# Fitting a nanobody to a DUF5678 protein

The DUF5678 domain-containing protein from the Patescibacteria group posed a problem of mixed chemistry. Its binding site spanned helices, loops and a strand, with acidic and basic side chains lying close to hydrophobic ones. A binder on such a surface has to cover nonpolar groups without cutting charged groups off from both water and a partner.

Target sequence: MAKTKYKEFVDLMIKNNKEIFDQFKTLHDQYGLNPDELQEKFNKEGAKVVRIVREWEDKLCRRSEGSGYGSYSGNLAEKFQSEVRKIFPQIDAVGIIVFSIKKITPK

Starting nanobody: QVQLVESGGGLVQPGGSLRLSCAASGRDFKLYSMNWVRQPPGKGLEWVSGISFLGRIKTYADSVEGRFTIIRDNDKKMVYLQMTSLKTEDTAVYYCAKGFVTEDGDELDYEGQGTQVTVSS

The two are predicted to dock like this:
Amino acid sequence: MAKTKYKEFVDLMIKNNKEIFDQFKTLHDQYGLNPDELQEKFNKEGAKVVRIVREWEDKLCRRSEGSGYGSYSGNLAEKFQSEVRKIFPQIDAVGIIVFSIKKITPK
Amino acid sequence: QVQLVESGGGLVQPGGSLRLSCAASGRDFKLYSMNWVRQPPGKGLEWVSGISFLGRIKTYADSVEGRFTIIRDNDKKMVYLQMTSLKTEDTAVYYCAKGFVTEDGDELDYEGQGTQVTVSS
């Protein structure tokens, strides 16, 4: 019934990036059923999603820092990520190295 | 750009313990899975352990599972490798590495000099 403001912020993030999130949702649900076979593809498609999620978390936390809510800012980040995980429970699995490391490179 | 500095290595007896540390810099640290790789004397690099960017998923090579624990602290930009029940086969230079995706697949990049672990009687 009533939405939390964190859920509303997540919904806005998704709405503003609809094509990326729609494409990711299909793969994300397939990944949940077959993670070993899909990890590389999940990493490729998920990288864009993770970047967007982090950018929006940053927006949320930056607004709060100007008000003296430093420790509350950490709590905001956790609540935001919790709302994201309700939609995409497998999102933390983006970028996991499991079977096919192509290259280990000194930089 | 993320830069990685390893520390905490040393000489220990078999069965001993060490905790390796990796200090990262740069704003993008929390966008990467973080990993440990090692290079035994006269051998190539091998992957040891990885941890997801939120820290909820931890993976281990078969040879170290049950003995090593990977931990990350995103607020402090640190990655740790807690090693217990060390064996002579664990002797290596250990590198902290960020994981990312290229068109050819997943890659691991390391930048530090590594930290030497020597397990010897």
């Amino acid at each position: 019934m009533a939405k939390t403001k964190y859920k509303e912020f997540v919904d806005l993030m998704i709405k503003n990036n609809k094509e990326i999130f729609d494409q990711f949702k299909t793969l994300h649900d397939q990944y949940g059923l077959n993670p070993d076979e899909l990890q590389e593809k999940f990493n490729k498609e998920g990288a864009k999603v993770v970047r967007i999620v982090r950018e929006w978390e940053d927006k949320l936390c930056r607004r709060s820092e100007g008000s003296g809510y430093g420790s509350y800012s950490g709590n905001l980040a956790e609540k935001f990520q919790s709302e994201v995980r309700k939609i995409f429970p497998q999102i933390d699995a983006v970028g996991i190295i499991v079977f096919s490391i192509k290259k280990i490179t000194p930089k | 750009q993320v830069q990685l500095v390893e520390s905490g290595g040393g000489l220990v007896q078999p069965g001993g313990s060490l905790r390796l540390s990796c200090a990262a810099s740069g704003r993008d640290f929390k966008l990467y899975s973080m990993n440990w790789v090692r290079q035994p004397p006269g051998k190539g690099l091998e992957w040891v352990s990885g941890i997801s960017f939120l820290g909820r998923i931890k993976t281990y090579a078969d040879s170290v599972e049950g003995r090593f624990t990977i931990i990350r602290d995103n607020d402090k930009k640190m990655v740790y490798l807690q090693m217990t029940s060390l064996k002579t086969e664990d002797t290596a230079v250990y590198y902290c590495a960020k994981g990312f995706v290229t068109e050819d697949g997943d890659e691991l990049d390391y930048e530090g000099q590594g930290t030497q672990v020597t397990v010897s009687s």

All structures and binding outcomes here were predicted by computation, and none was measured. Residues are numbered sequentially along each chain, without an antibody numbering scheme. Every edit was made to the nanobody, and each design was built on the running best and compared with it.

## The helical face and the neighboring loop

With p.Lys30Glu and p.Phe53Gly, the first design was predicted to bind far more weakly than the start. Binder Lys30 had formed a salt bridge with target Glu57, while Phe53 had rested against the target's Val50, Arg54, Ile91 and Asp92. No reliable complex emerged. Reversing the charge or removing the ring could each have been responsible.

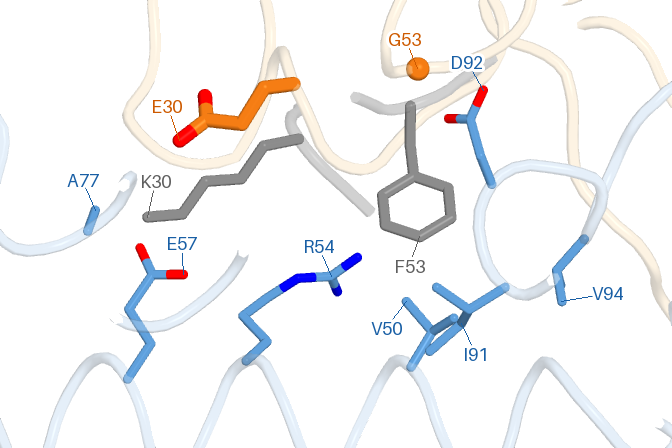
Edits p.Lys30Glu and p.Phe53Gly are shown near target Val50, Arg54, Glu57 and Ile91, with old side chains gray, new ones orange and target residues blue. The close-ups each come from a single predicted structure, whose polar contacts are dashed; the discussion ignores those that don't recur across predictions.

The edits p.Leu54Ser and p.Val101Tyr gave a better predicted binder, which became the running best. Binder Ser54 hydrogen-bonded to target Asp92, replacing leucine's packing and backbone bond there. Tyr101 kept valine's contacts with target Asn43 and Lys44 and added a hydrogen bond to the backbone of Gly95. A hydroxyl suits a carboxylate, but either edit could have supplied the gain.

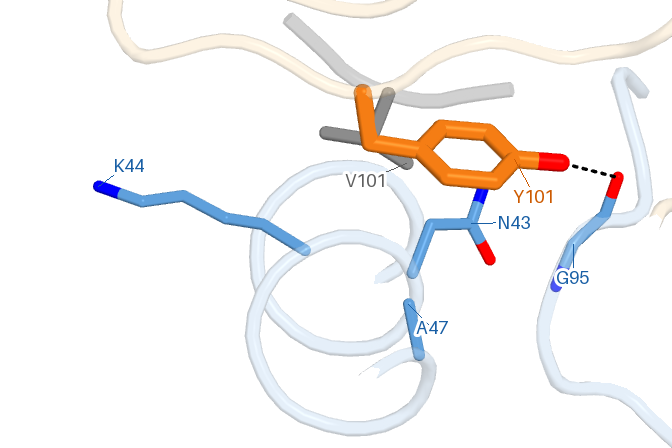
Edit p.Val101Tyr is shown beside target Asn43, Lys44, Ala47 and Gly95.

After p.Lys30Asn and p.Asp106Glu, predicted binding was far weaker, with no dependable bound arrangement. Binder Lys30 had paired with target Glu57 and Asp58, salt bridges that neutral asparagine cannot make. Asp106 had hydrogen-bonded to target Asn43 near the acidic Glu40, where a longer acid may have fitted poorly.

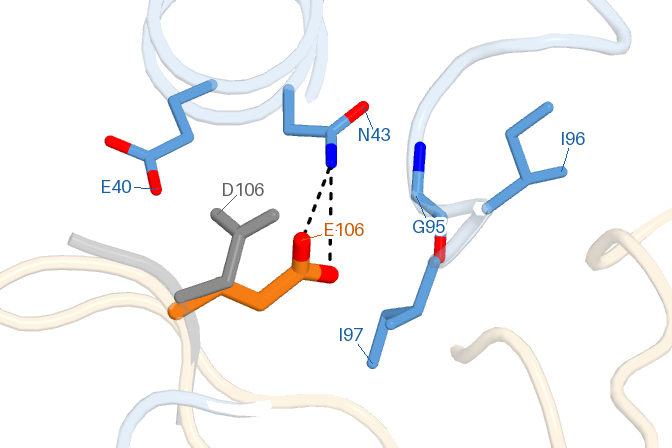
Edit p.Asp106Glu is shown with target Glu40, Asn43 and Ile97.

Combining p.Asp28Glu with p.Tyr101Gln improved the modelled interface, and both edits were carried forward. Binder Glu28 preserved aspartate's salt bridge to target Arg51. Gln101 still lay against target Asn43 and Lys44 but gave up tyrosine's contacts with Gly95. These contacts did not explain the improvement.

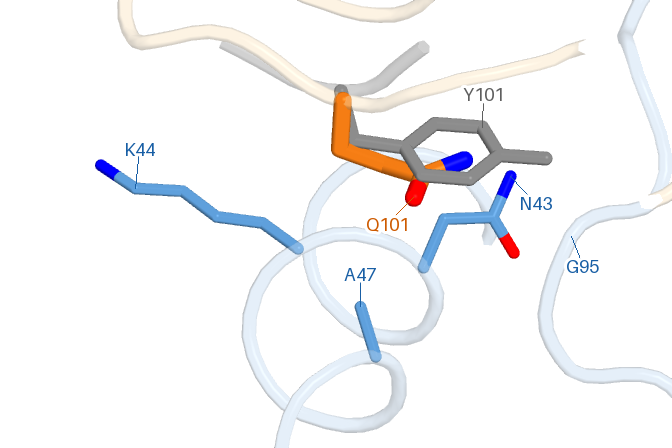
Edit p.Tyr101Gln is drawn among target Asn43, Lys44, Ala47 and Gly95.

## Around target Asp92 and along the strand

The design carrying p.Phe53Arg and p.Ile57Leu was expected to be a much weaker binder. Arg53 still touched target Val50 and hydrogen-bonded to the backbones of Ile91 and Val94, but lost the ring's packing against Arg54, Ile91 and Asp92. Binder Leu57 retained target Ala93 and Ile96 while losing Asp92. The new hydrogen bonds apparently could not repay the lost packing.

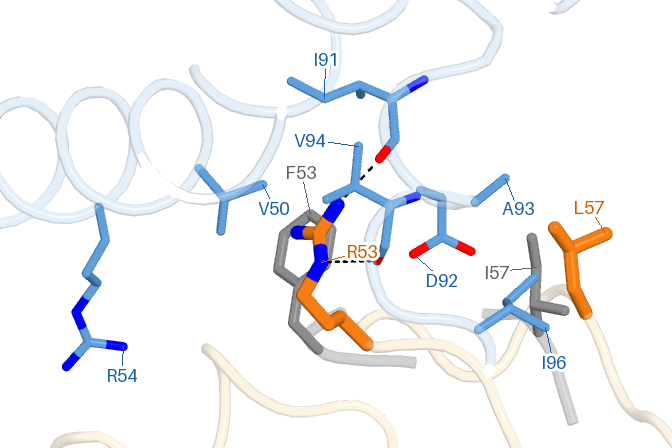
Edits p.Phe53Arg and p.Ile57Leu are shown with target Val50, Arg54, Ile91, Asp92 and Ile96.

Introducing p.Ser54Arg and p.Tyr110Ile produced a far poorer predicted binder, which could not be placed on the target with confidence. Binder Ser54 had offered a compact partner to target Asp92, and arginine may have been too bulky despite its complementary charge. Tyr110 had covered the target's Ile104, Thr105 and Pro106, a stretch that isoleucine might not span.

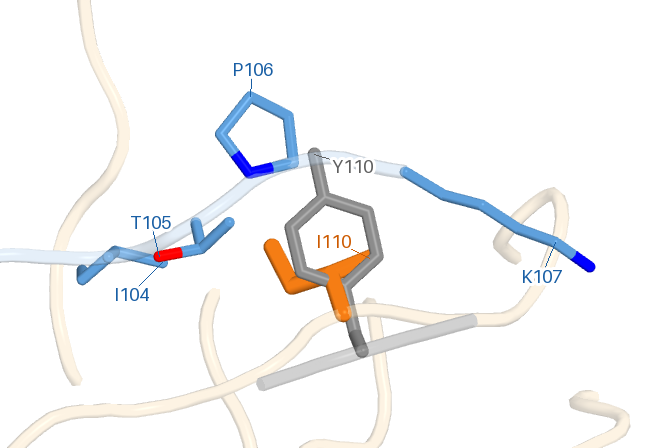
Edit p.Tyr110Ile is shown along target Ile104, Thr105, Pro106 and Lys107.

Predicted binding was about the same with p.Ile57Val and p.Glu107Tyr, so the running best stood. The shorter Val57 kept target Asp92 and Ile96 but no longer reached Ala93. Binder Tyr107 leaned on target Lys103 as glutamate had, while Tyr110 lost its backbone bond to target Lys107. Both edited positions seemed to allow some variation.

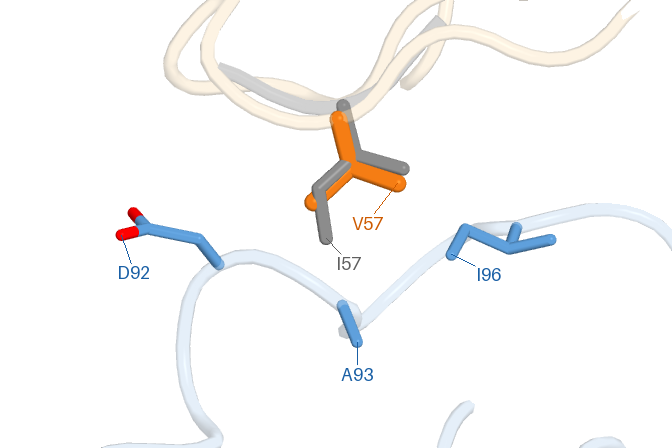
Edit p.Ile57Val is drawn beside target Asp92, Ala93 and Ile96.

When p.Phe53Arg was paired with p.Leu108Glu, predicted binding became far weaker, and no credible complex was found. Binder Leu108 had nestled among the target's Ile97, Ile101 and Ile104, its backbone bonded to Lys103 and Thr105. Both edits put a charge where a hydrophobic side chain had packed, probably making it costly to exclude water.

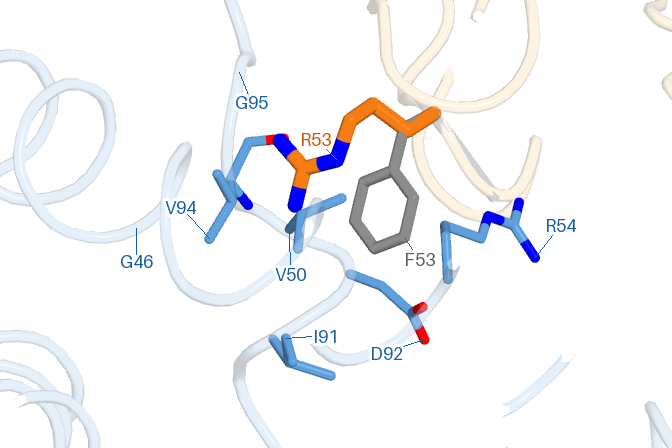
Edit p.Phe53Arg is laid onto the earlier design's pose, near target Val50, Arg54, Ile91 and Asp92.

The modelled interface deteriorated with p.Phe53His and p.Gln101Val. His53 touched target Val50, Asp92 and Val94 and bonded to the Ile91 backbone, but lost phenylalanine's contacts with Arg54. Binder Lys30 also lost its salt bridge to target Asp58. Because Val101 met target Asn43 and Lys44 as glutamine had, the smaller, more polar ring was the likelier cause, though it was not tested alone.

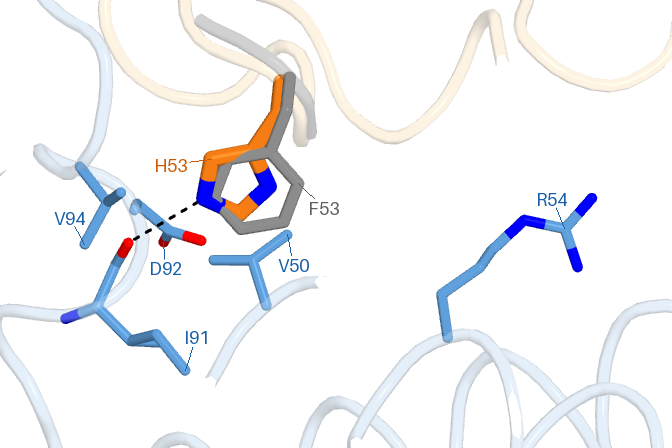
Edit p.Phe53His is shown among target Val50, Arg54, Ile91, Asp92 and Val94.

A design with p.Gln101Val and p.Leu108Pro was predicted to bind much more weakly. Pro108 touched target Phe99 in place of the isoleucine cluster, and the backbone bonds to target Lys103 and Thr105 vanished. Proline lacks an amide hydrogen and constrains the chain, which plausibly disrupted strand pairing. Binder Val101 left target Asn43 and Lys44, only grazing Ala47 and Gly95.

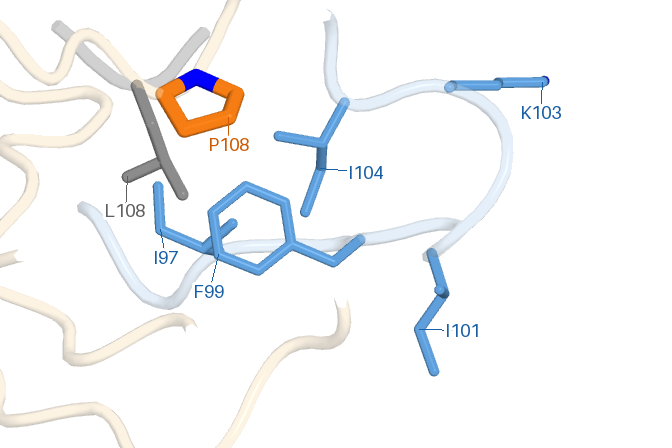
Edit p.Leu108Pro is shown with target Ile97, Phe99, Ile101, Lys103 and Ile104.

## The target's Gly95 loop and its flanking helices

Together, p.Gln101Trp and p.Asp106Arg made a far poorer predicted binder. Trp101 kept target Lys44 but lost Asn43. Binder Arg106 gave up aspartate's contacts with target Asn43 and Ile97 and merely brushed Thr105. Although a positive charge near target Glu40 might look attractive, the long side chain formed no salt bridge there.

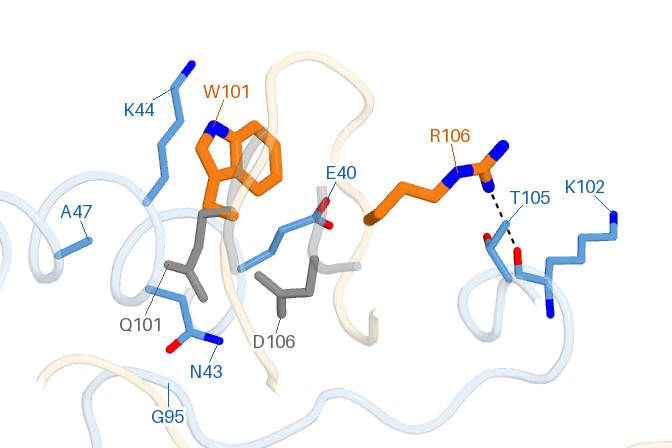
Edits p.Gln101Trp and p.Asp106Arg are drawn with target Glu40, Asn43, Lys44 and Thr105.

With p.Ser33Lys and p.Ser52Val, the nanobody was expected to be a far weaker binder, and its position on the target was unresolved. The serines had hydrogen-bonded to the target backbone, Ser33 at Gly95 and Ser52 at Asp92. Such close approaches probably left little room for lysine, and valine had no hydroxyl to offer.

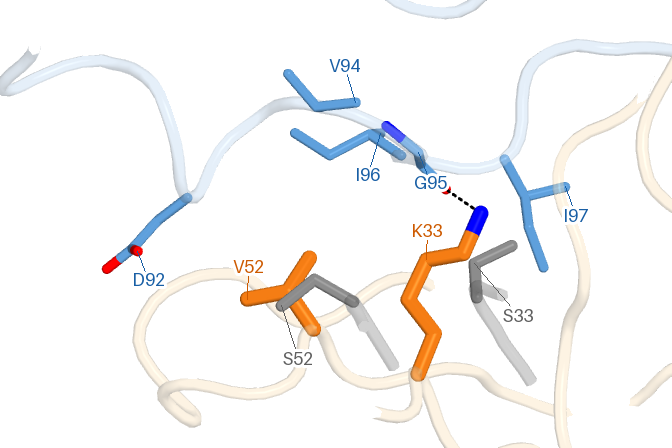
Edits p.Ser33Lys and p.Ser52Val are shown beside target Asp92, Gly95 and Ile96.

The pair p.Leu31Asn and p.Ile57Trp left predicted binding much weaker, without a trustworthy complex. Binder Leu31 had lain against target Val50, Arg51 and Arg54, and Ile57 against target Asp92, Ala93 and Ile96. Asparagine may have been too polar for the first patch, or tryptophan too large for the second.

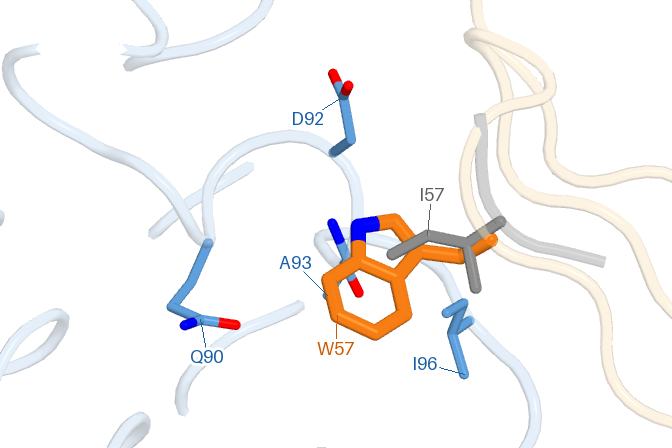
Edit p.Ile57Trp is shown near target Gln90, Asp92, Ala93 and Ile96.

The edits p.Arg56His and p.Asp106Asn yielded a much poorer predicted binder with no well-defined docking. Binder Arg56 had sat near target Arg85, and Asp106 near target Glu40, so both edits could have eased repulsion. However, Arg56 had also formed a salt bridge with target Asp92, and Asp106 a hydrogen bond with target Asn43. Those partnerships may have outweighed the nearby like charges.

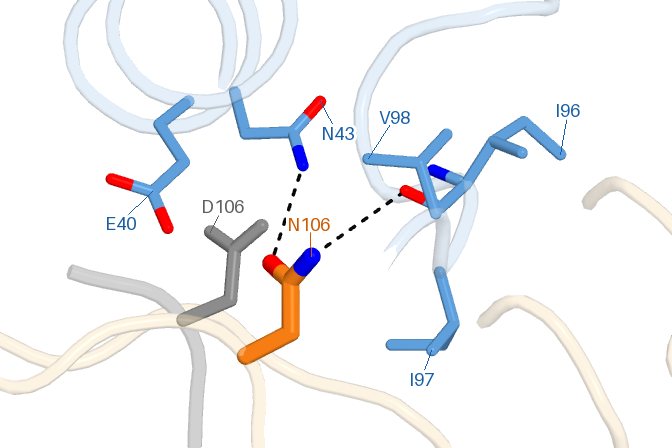
Edit p.Asp106Asn is drawn with target Glu40, Asn43 and Ile97.

## The target's Arg54 helix and terminal strand

Carrying p.Leu31Val and p.Glu107Arg, the next design was predicted to bind more tightly and became the running best. Val31 held on to target Val50 and Arg54 but released Arg51. Binder Arg107 only skimmed target Ile97, Lys103 and Thr105, whereas glutamate had packed against Lys103. Elsewhere, binder Val37 gained contact with target Ile104. A subtle reseating was possible, but the edited residues' contacts offered no clear explanation.

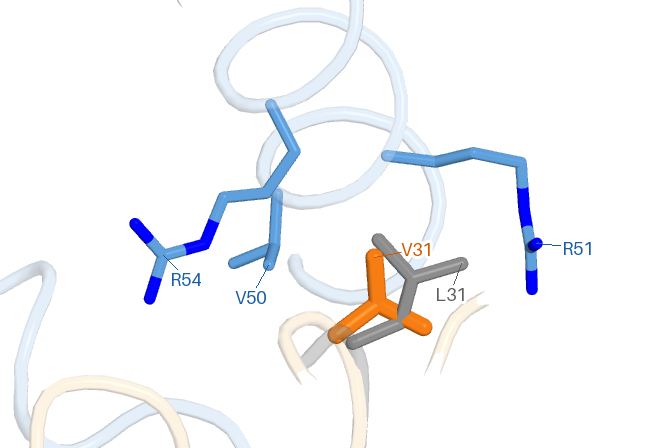
Edit p.Leu31Val is shown against target Val50, Arg51 and Arg54.

Predicted binding was weaker after p.Tyr32Val and p.Arg107Thr. Binder Tyr32 had made only glancing contact with target Arg51, and Val32 had no consistent partner. Thr107 kept just a light touch on target Lys103. Such marginal contacts did not account well for the decline.

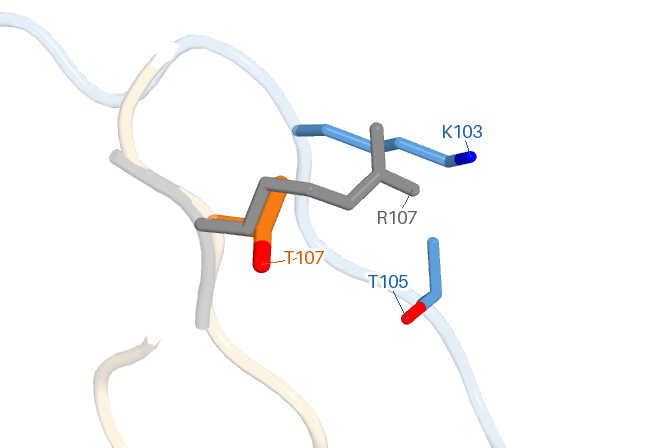
Edit p.Arg107Thr is shown next to target Lys103 and Thr105.

With p.Val31Phe and p.Leu108Met, the modelled interface deteriorated. Phe31 kept target Arg54 but traded Val50 for Arg51. Binder Met108 preserved leucine's contacts with target Ile97, Ile104 and Thr105 and added a backbone bond to Lys103. Losing the nonpolar contact with target Val50, or having to order a flexible methionine, may have cost more than that bond returned.

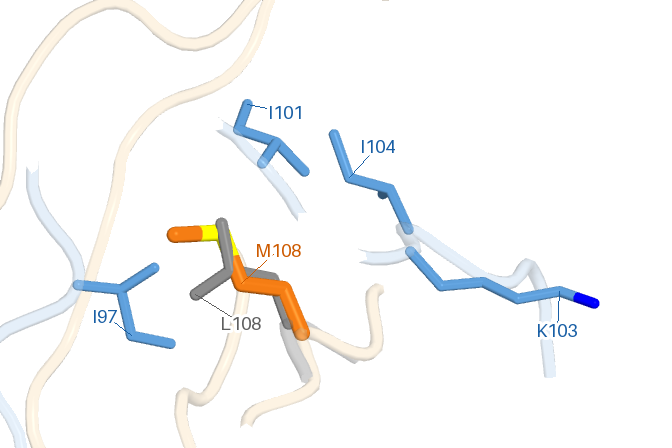
Edit p.Leu108Met is drawn among target Ile97, Ile101, Lys103 and Ile104.

Adding p.Lys30Arg and p.Gln101Tyr left predicted binding essentially unchanged, and neither edit was kept. Arg30 maintained the salt bridges to target Glu57 and Asp58, but brought its charge close to target Arg54. Binder Tyr101 added packing against target Ala47 and Gly95 and a bond to the Gly95 backbone, while Val31 lost touch with target Arg54. Gains and losses may have cancelled.

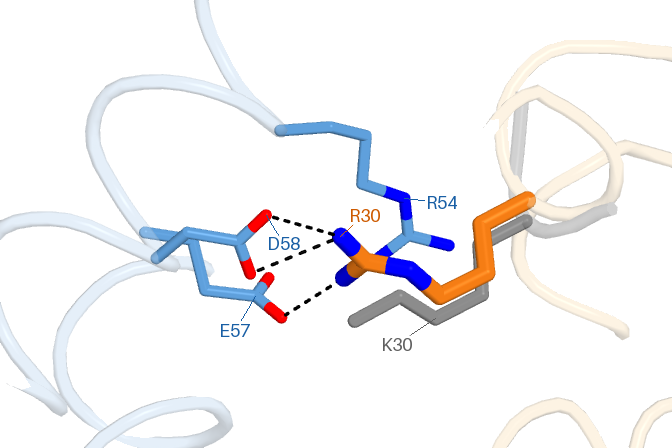
Edit p.Lys30Arg is shown with target Arg54, Glu57 and Asp58.

## The whole interface

The best design overall differed from the start by p.Asp28Glu, p.Leu31Val, p.Leu54Ser, p.Val101Gln and p.Glu107Arg. It was predicted to bind far more tightly than the starting nanobody, through a confidently modelled interface.

Final nanobody: QVQLVESGGGLVQPGGSLRLSCAASGREFKVYSMNWVRQPPGKGLEWVSGISFSGRIKTYADSVEGRFTIIRDNDKKMVYLQMTSLKTEDTAVYYCAKGFQTEDGDRLDYEGQGTQVTVSS

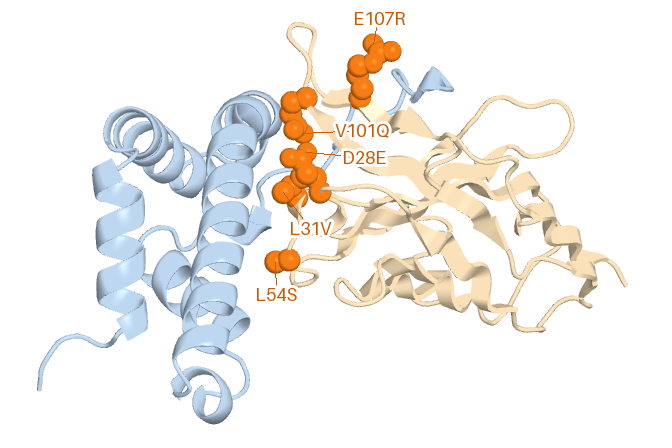
The whole final complex is shown with the target pale blue, the binder pale orange and the side chains that differ from the start as orange spheres.

Since edits came in pairs, preferences at single positions remained inferences. The predictions favored hydrophobic support in two regions: binder Phe53 against target Val50 and Ile91, and binder Leu108 and Tyr110 around target Ile104, with their backbones paired to the strand. Modest aliphatic side chains suited binder positions 31 and 57.

Around this packing, the predictions favored a positive residue at binder position 30 for target Glu57 and Asp58, and an acid at 28 for target Arg51. They also favored keeping the binder's serines at 33, 52 and 54, along with Arg56 and Asp106. Position 101 accommodated glutamine or tyrosine, and 107 accepted varied chemistry.

By the same predictions, the changes to avoid were charge or lost bulk at binder position 53, charge or proline at 108, loss of the positive charge at 30, and much larger side chains facing the target from Asp92 to Ile96.